The starting design is an 80-residue helical minibinder set against a DUF4168 domain-containing protein from Cytophagales.

Target sequence: MPVALSAQQIPGQQDQPVKEDFSDAEIEQFVAINMDMMPIQQAAEAKMIDAIESAGLEIERFQQLFQAQQLGNITDASEDPQEIAKFNEAGQQIMKVQEEANQEIQQMILDADMQVQTFQEISTAYQQSPVVKAKVDQILEKME

Starting design: DLREAFEYAALLFASPDDAIDPLEELIKKVKKGKGSKEDYISLLFYVIRIIRKLKRKGNPKKVKKVIELLAVVLEQIKKQ

The predicted pose of the binder on its target:
């Protein structure tokens, strides 16, 4: 019996093209949702600043500790267990705030009758597609 | 600035692998144009989010580039 090697694609072998063929209505809705989510992001930012300061750290110190953690060793920046505990508490609150804001924005997208996947695809195309970027920029110019 | 605020908001839902170059360009734009400490604090939180998304779903080689961007943001915060 012959072994048929079908035209089945292996996922890692195909190019990952950015979808660009969004309707004008989809682009306009993308812009409107982005405008509406700005207050949610601003409120989240304020909560994250408050989480850092309430834990007893200044923003610059939190950032230094975060950088050291990403480089593999927070103790390069601090050997104080109390400071490391403050950093961990602030970091947990920041993650919680970011997740809550993300969920709120996802609900906003759904309430506007757009799939979250579609919104993400347009967001990616805005970053990578000159065609989509130009369409979005034209809408923004009219609003400014 | 409406355009800059829109660019911040739009970065959050892009694929993390595809957000790195736009993030770097945004940081350069804020640095070149009269960026405030508040602008760099906003960039800090975006960098944190992108690092987390890259570690979860992205290309780990790209995390190193974003850590370099974190260092740029820290430098600018210190200068304010």

The binder touches two mainly helical patches. Its first helix rests F6 among target F30, M38, Y126 and L140, and F13 against target I105 and F119. Its third and fourth helices cover the other patch, with F45 against target M48, I49 and I52, and I48, I51 and L70 around target F66. All structures and binding effects here are computed predictions, and none is a laboratory measurement.

Each design is compared with the reference, the best design so far. Substitutions are always in the binder, and target residues are marked as such.

## Design 1

R3 forms a salt bridge with target D137, while F6 and F45 each occupy a hydrophobic patch. What happens with R3M, F6L and F45L?

Result: The design underperforms in silico by a wide margin, and no reliable placement emerges. Losing a charge pair while shrinking both aromatic side chains may weaken both patches at once.

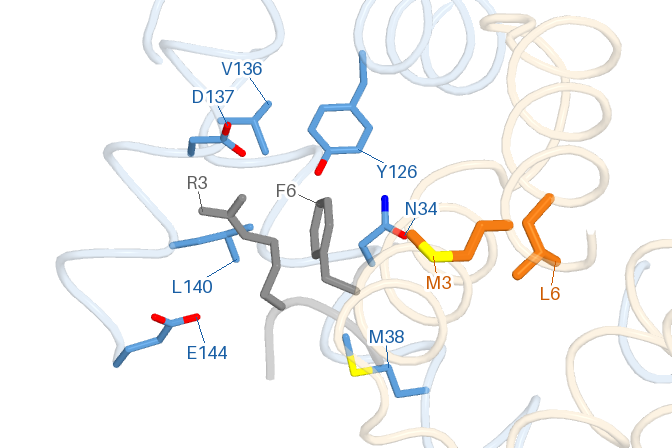
F6L and R3M laid onto the earlier pose near target M38, Y126, D137 and L140, with old side chains gray, new ones orange and target residues blue. Here and below, any dashes link polar atoms that lie close in one sampled model; the text counts only contacts that most of the models share.

## Design 2

D18 lies against target T124, and R52 hydrogen-bonds to target Q98. How do D18P and R52H fare?

Result: This is a poorer predicted binder. H52 keeps the hydrogen bond and meets target M95, but P18 only grazes target Q127, and binder R3 and F6 lose some contact. Proline may disturb the second helix, though the histidine could also be responsible.

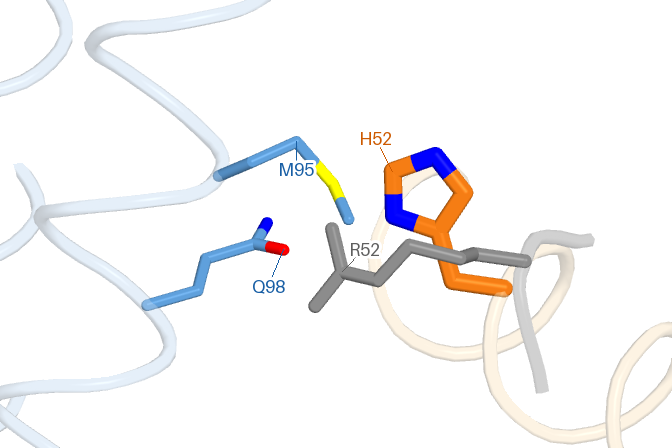
R52H beside target M95 and Q98.

## Design 3

L2 touches target M35 and E144, S15 has a backbone hydrogen bond with target T124, and L70 lies along target Q63, F66 and Q67. What do L2I, S15D and L70K do?

Result: Predicted binding is far poorer, with no dependable pose. One plausible cost is placing a charged lysine against the ring of target F66.

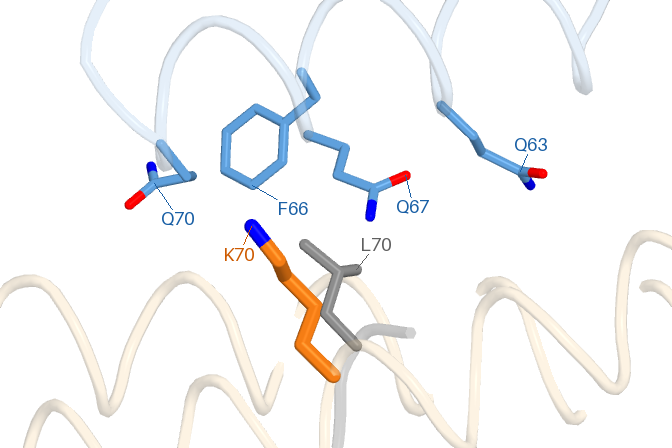
L70K near target Q63, F66, Q67 and Q70.

## Design 4

F6 sits among target F30, V31, N34, M38, Y126, V136 and L140, and D18 touches target T124. What follows from F6I and D18Q?

Result: The design outperforms the reference in silico, and both substitutions are carried forward. I6 keeps most of the pocket but gives up target M38 and V136, while binder L2 gains target N34 and L140. Q18 meets target Q128. The first helix may settle differently around the smaller side chain, but neither substitution can be credited alone.

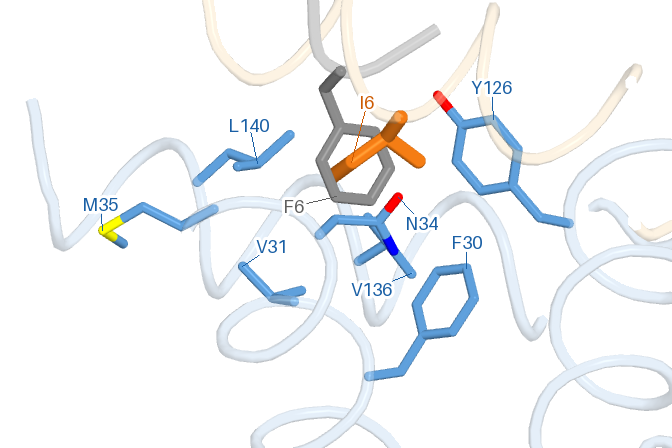
F6I among target F30, V31, N34, Y126 and L140.

## Design 5

Q18 rests against target Q128, and I67 against target Q70 and L71. Do Q18E and I67V make a difference?

Result: The design performs about the same in silico, so the reference stays. E18 adds a hydrogen bond to target Q128, and V67 keeps the isoleucine's partners. These conservative changes seem to preserve the fit.

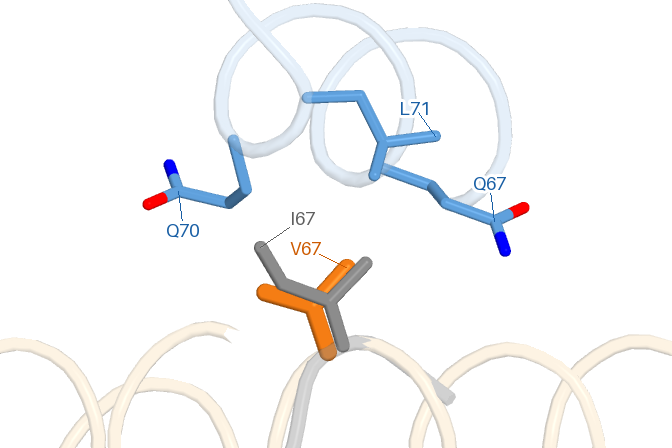
I67V beside target Q70 and L71.

## Design 6

L12 and S15 only brush target Q41 and T124, respectively, and K78 lies against target E60. How does the binder respond to L12I, S15I and K78A?

Result: It becomes a far poorer predicted binder, with an uncertain position on the target. Alanine removes a positive charge near target E60, and the branched isoleucines may strain the local backbone, but these modest contacts do not explain so large a drop.

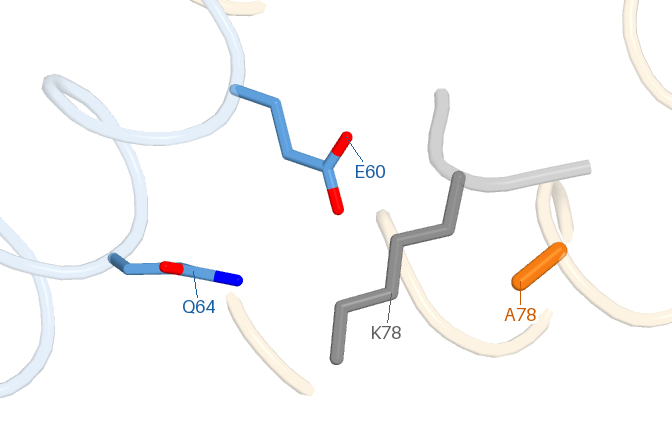
K78A laid onto the earlier pose near target E60 and Q64.

## Design 7

I6 contacts target F30, V31, N34, Y126 and L140, and S15 skims target T124. What comes of I6F and S15N?

Result: Predicted binding is essentially unchanged, and the reference is kept. F6 regains target M38 and V136, and N15 makes a backbone hydrogen bond with target T124, while binder L2 loses contacts. The pocket appears to accept either hydrophobic residue, with L2 compensating when position 6 is smaller.

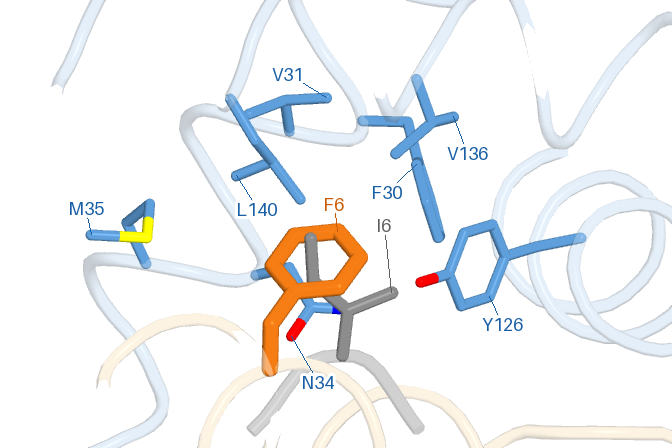
I6F among target F30, V31, N34, Y126, V136 and L140.

## Design 8

R3 pairs with target D137 and touches target L140, while E7 leans on target Y126. What is the effect of R3Y and E7I?

Result: The design underperforms sharply in silico, and its pose shifts. Y3 retains target L140 but cannot form the salt bridge, and I7 makes only glancing contact with target Y126 and Q127. The lost charge pair may have helped hold the first helix in place.

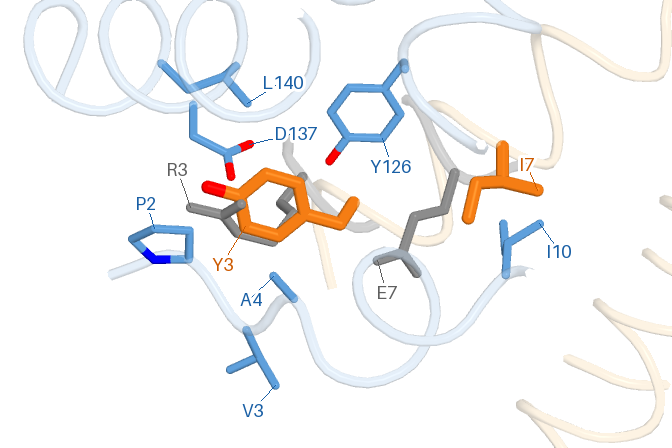
R3Y and E7I near target Y126, D137 and L140.

## Design 9

A14, in a loop, sits against target S123 and T124, and I48 touches target F66. How do A14H and I48F compare with the reference?

Result: They make a much poorer predicted binder that finds no convincing pose. Both put rings where smaller side chains already meet the target, so crowding is a likely cause.

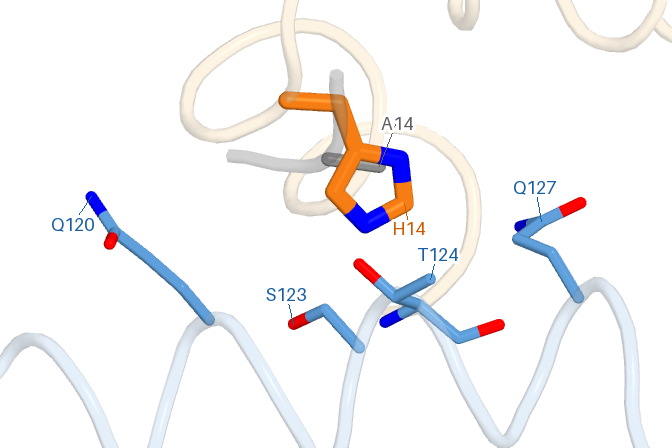
A14H near target Q120, S123, T124 and Q127.

## Design 10

R3 pairs with target D137, D17 has no consistent partner, and K78 touches target E60. Where do R3T, D17H and K78M lead?

Result: In silico, the design falls far below the reference and cannot be placed reliably. Removing positive charges beside acidic target residues in both patches may account for this.

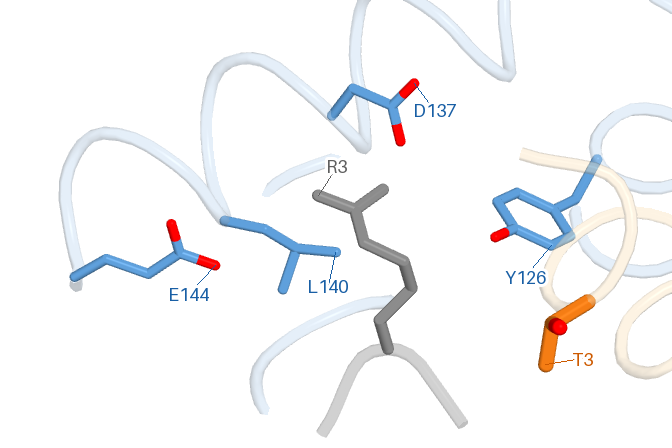
R3T laid onto the earlier pose near target D137, L140 and E144.

## Design 11

A10 lies against target S123 and Q127, S15 brushes target T124, and R49 hydrogen-bonds to target N102. What happens with A10G, S15P and R49D?

Result: This is a better predicted binder and becomes the reference, with all three substitutions kept. G10 makes only faint contact, P15 has no regular partner, and D49 meets target Q98. Binder A9 gains target F119, and F13 gains a backbone hydrogen bond with target Q120. Glycine may let the helix approach more closely and proline may stiffen the loop, though their effects cannot be separated from the charge reversal.

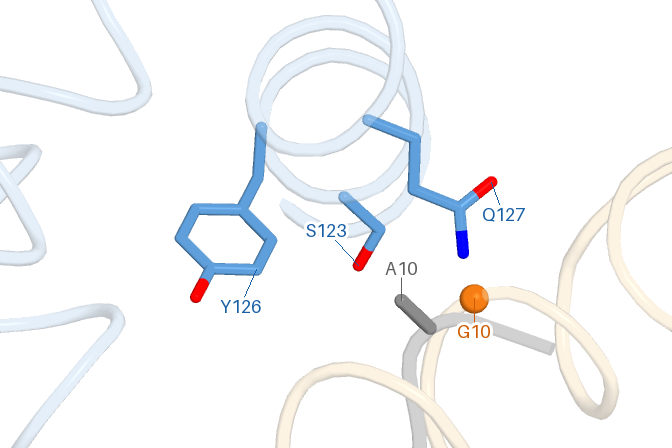
A10G beside target S123, Y126 and Q127.

## Design 12

D1 grazes target M38, E7 has a backbone hydrogen bond with target Q127, and Y8 has no lasting contact. Do D1S, E7L and Y8R matter?

Result: The design is a comparable predicted binder, and the reference stands. L7 lies against target Y126, while S1 and R8 remain peripheral. These edge positions seem fairly tolerant.

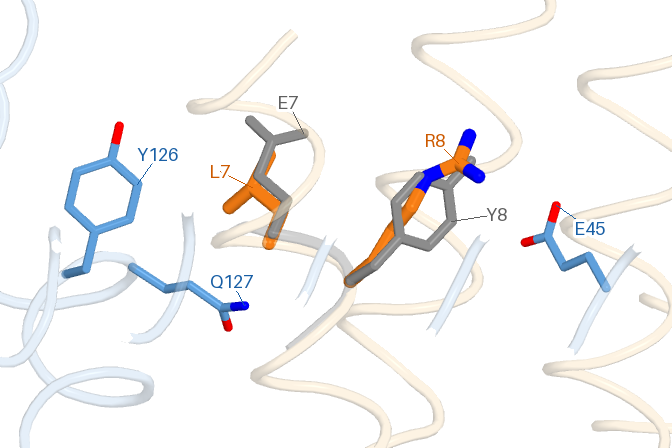
E7L and Y8R with target E45, Y126 and Q127.

## Design 13

L44 rests on target Q63, and K78 on target E60. What do L44R and K78N bring?

Result: The design underperforms heavily in silico, leaving its pose unresolved. Arginine may be too long for the space beside target Q63, and asparagine removes the charge near target E60.

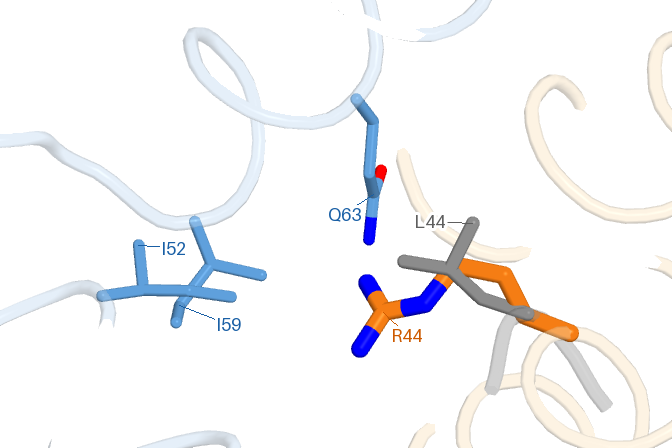
L44R near target I52, I59 and Q63.

## Design 14

G10 lightly touches target S123 and Q127, as V73 does target Q63. How do G10N and V73H perform?

Result: They give a poorer predicted binder. N10 hydrogen-bonds to target S123, but H73 has no stable partner, and binder A9, L44 and F45 each lose contact. The larger residue at position 10 may push the helix outward, costing more than its hydrogen bond returns.

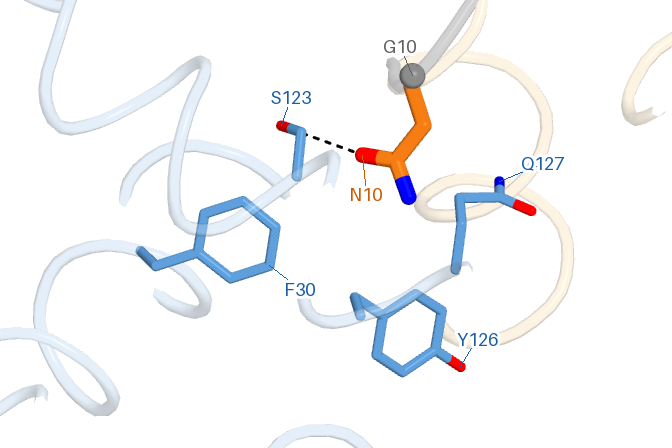
G10N beside target S123, Y126 and Q127.

## Design 15

Y8 has no regular partner, F13 contacts target I105, Q106, F119 and Q120, and L44 touches target Q63. What follows from Y8R, F13V and L44S?

Result: The design outperforms in silico, and all three substitutions enter the reference. V13 gives up target I105 and Q106 but keeps the rest, including the backbone hydrogen bond. S44 hydrogen-bonds to target Q63, R8 grazes target Q41, and binder L74 and I77 gain target Q67 and E60, respectively. Smaller side chains may let the helices seat better, though no substitution is tested alone.

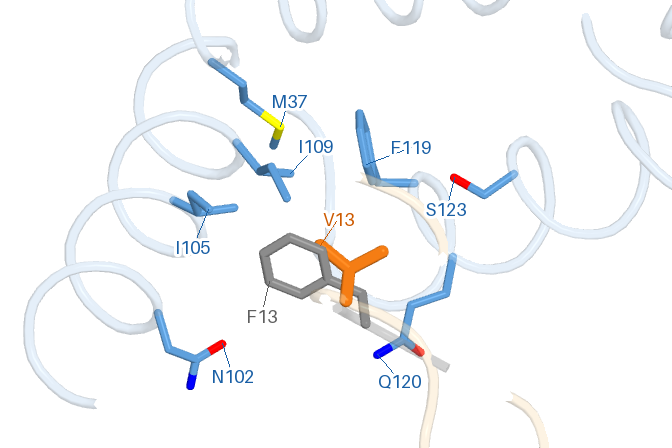
F13V near target I105, F119 and Q120.

## Design 16

I6 sits among target F30, N34, Y126 and L140, F45 against target E45, M48, I49 and I52, and I67 beside target Q70 and L71. What is the outcome of I6K, F45Y and I67H?

Result: This is a far poorer predicted binder, without a trustworthy pose. Each substitution brings a charged or polar group into a hydrophobic contact, where shedding water is probably costly.

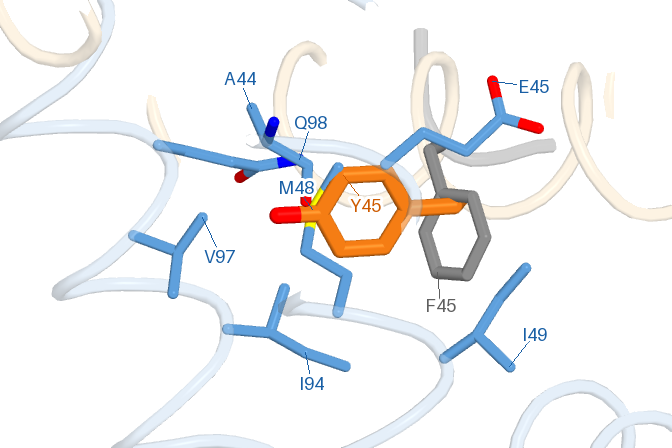
F45Y laid onto the earlier pose near target E45, M48, I49 and Q98.

## Design 17

V13 meets target F119 and Q120, D49 touches target Q98, and I67 touches target Q70 and L71. How do V13L, D49K and I67F fare?

Result: The design greatly underperforms in silico, so the reference stays. The new side chains keep the same neighbors, but position 13 loses its backbone hydrogen bond. Binder K55 also loses its hydrogen bond to target Q70, and R56 its salt bridge with target E99. Added bulk may hold these partners apart.

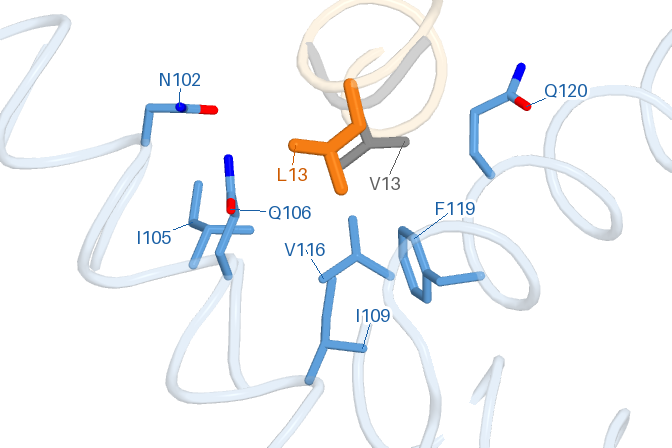
V13L near target I105, F119 and Q120.

## The best design

Design 15 is the best overall, a far better predicted binder than the start, with a confidently modelled interface. It carries F6I, Y8R, A10G, F13V, S15P, D18Q, L44S and R49D.

Final sequence: DLREAIERAGLLVAPPDQAIDPLEELIKKVKKGKGSKEDYISLSFYVIDIIRKLKRKGNPKKVKKVIELLAVVLEQIKKQ

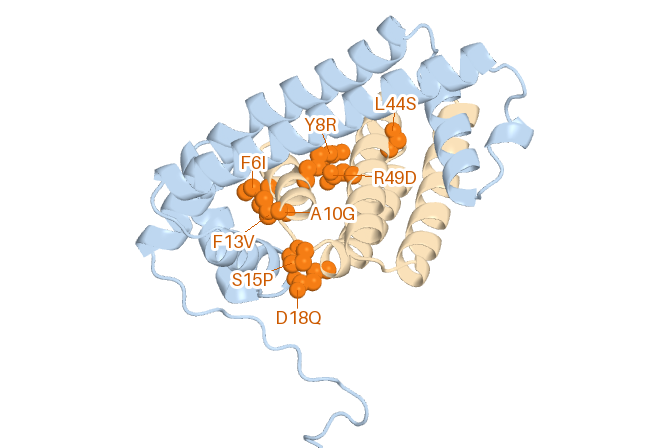
The final complex, with the target pale blue, the binder pale orange and side chains that differ from the start as orange spheres.

## What this target wants

The predictions favor hydrophobic contact in both patches. In the first, binder L2 lies against target M35, M38 and L140, isoleucine or phenylalanine at position 6 fits beside target F30 and Y126, and V13 meets target F119. In the second, binder F45 sits against target M48, I49 and I52, while I48, I51 and L70 surround target F66. Isoleucine or valine suits binder position 67, beside target L71.

Around these, the predictions favor matched polar partners: binder R3 with target D137 and E144, R52 and R56 with target E99, S44 with target Q63, and K55 with target Q70. Small side chains are favored at binder positions 10, 14 and 44.

The changes to avoid are polar groups in the hydrophobic patches, extra bulk at close contacts, and replacement of binder R3 or K78, which accompanies a large predicted loss every time. Because substitutions always come in groups, each of these preferences remains an inference.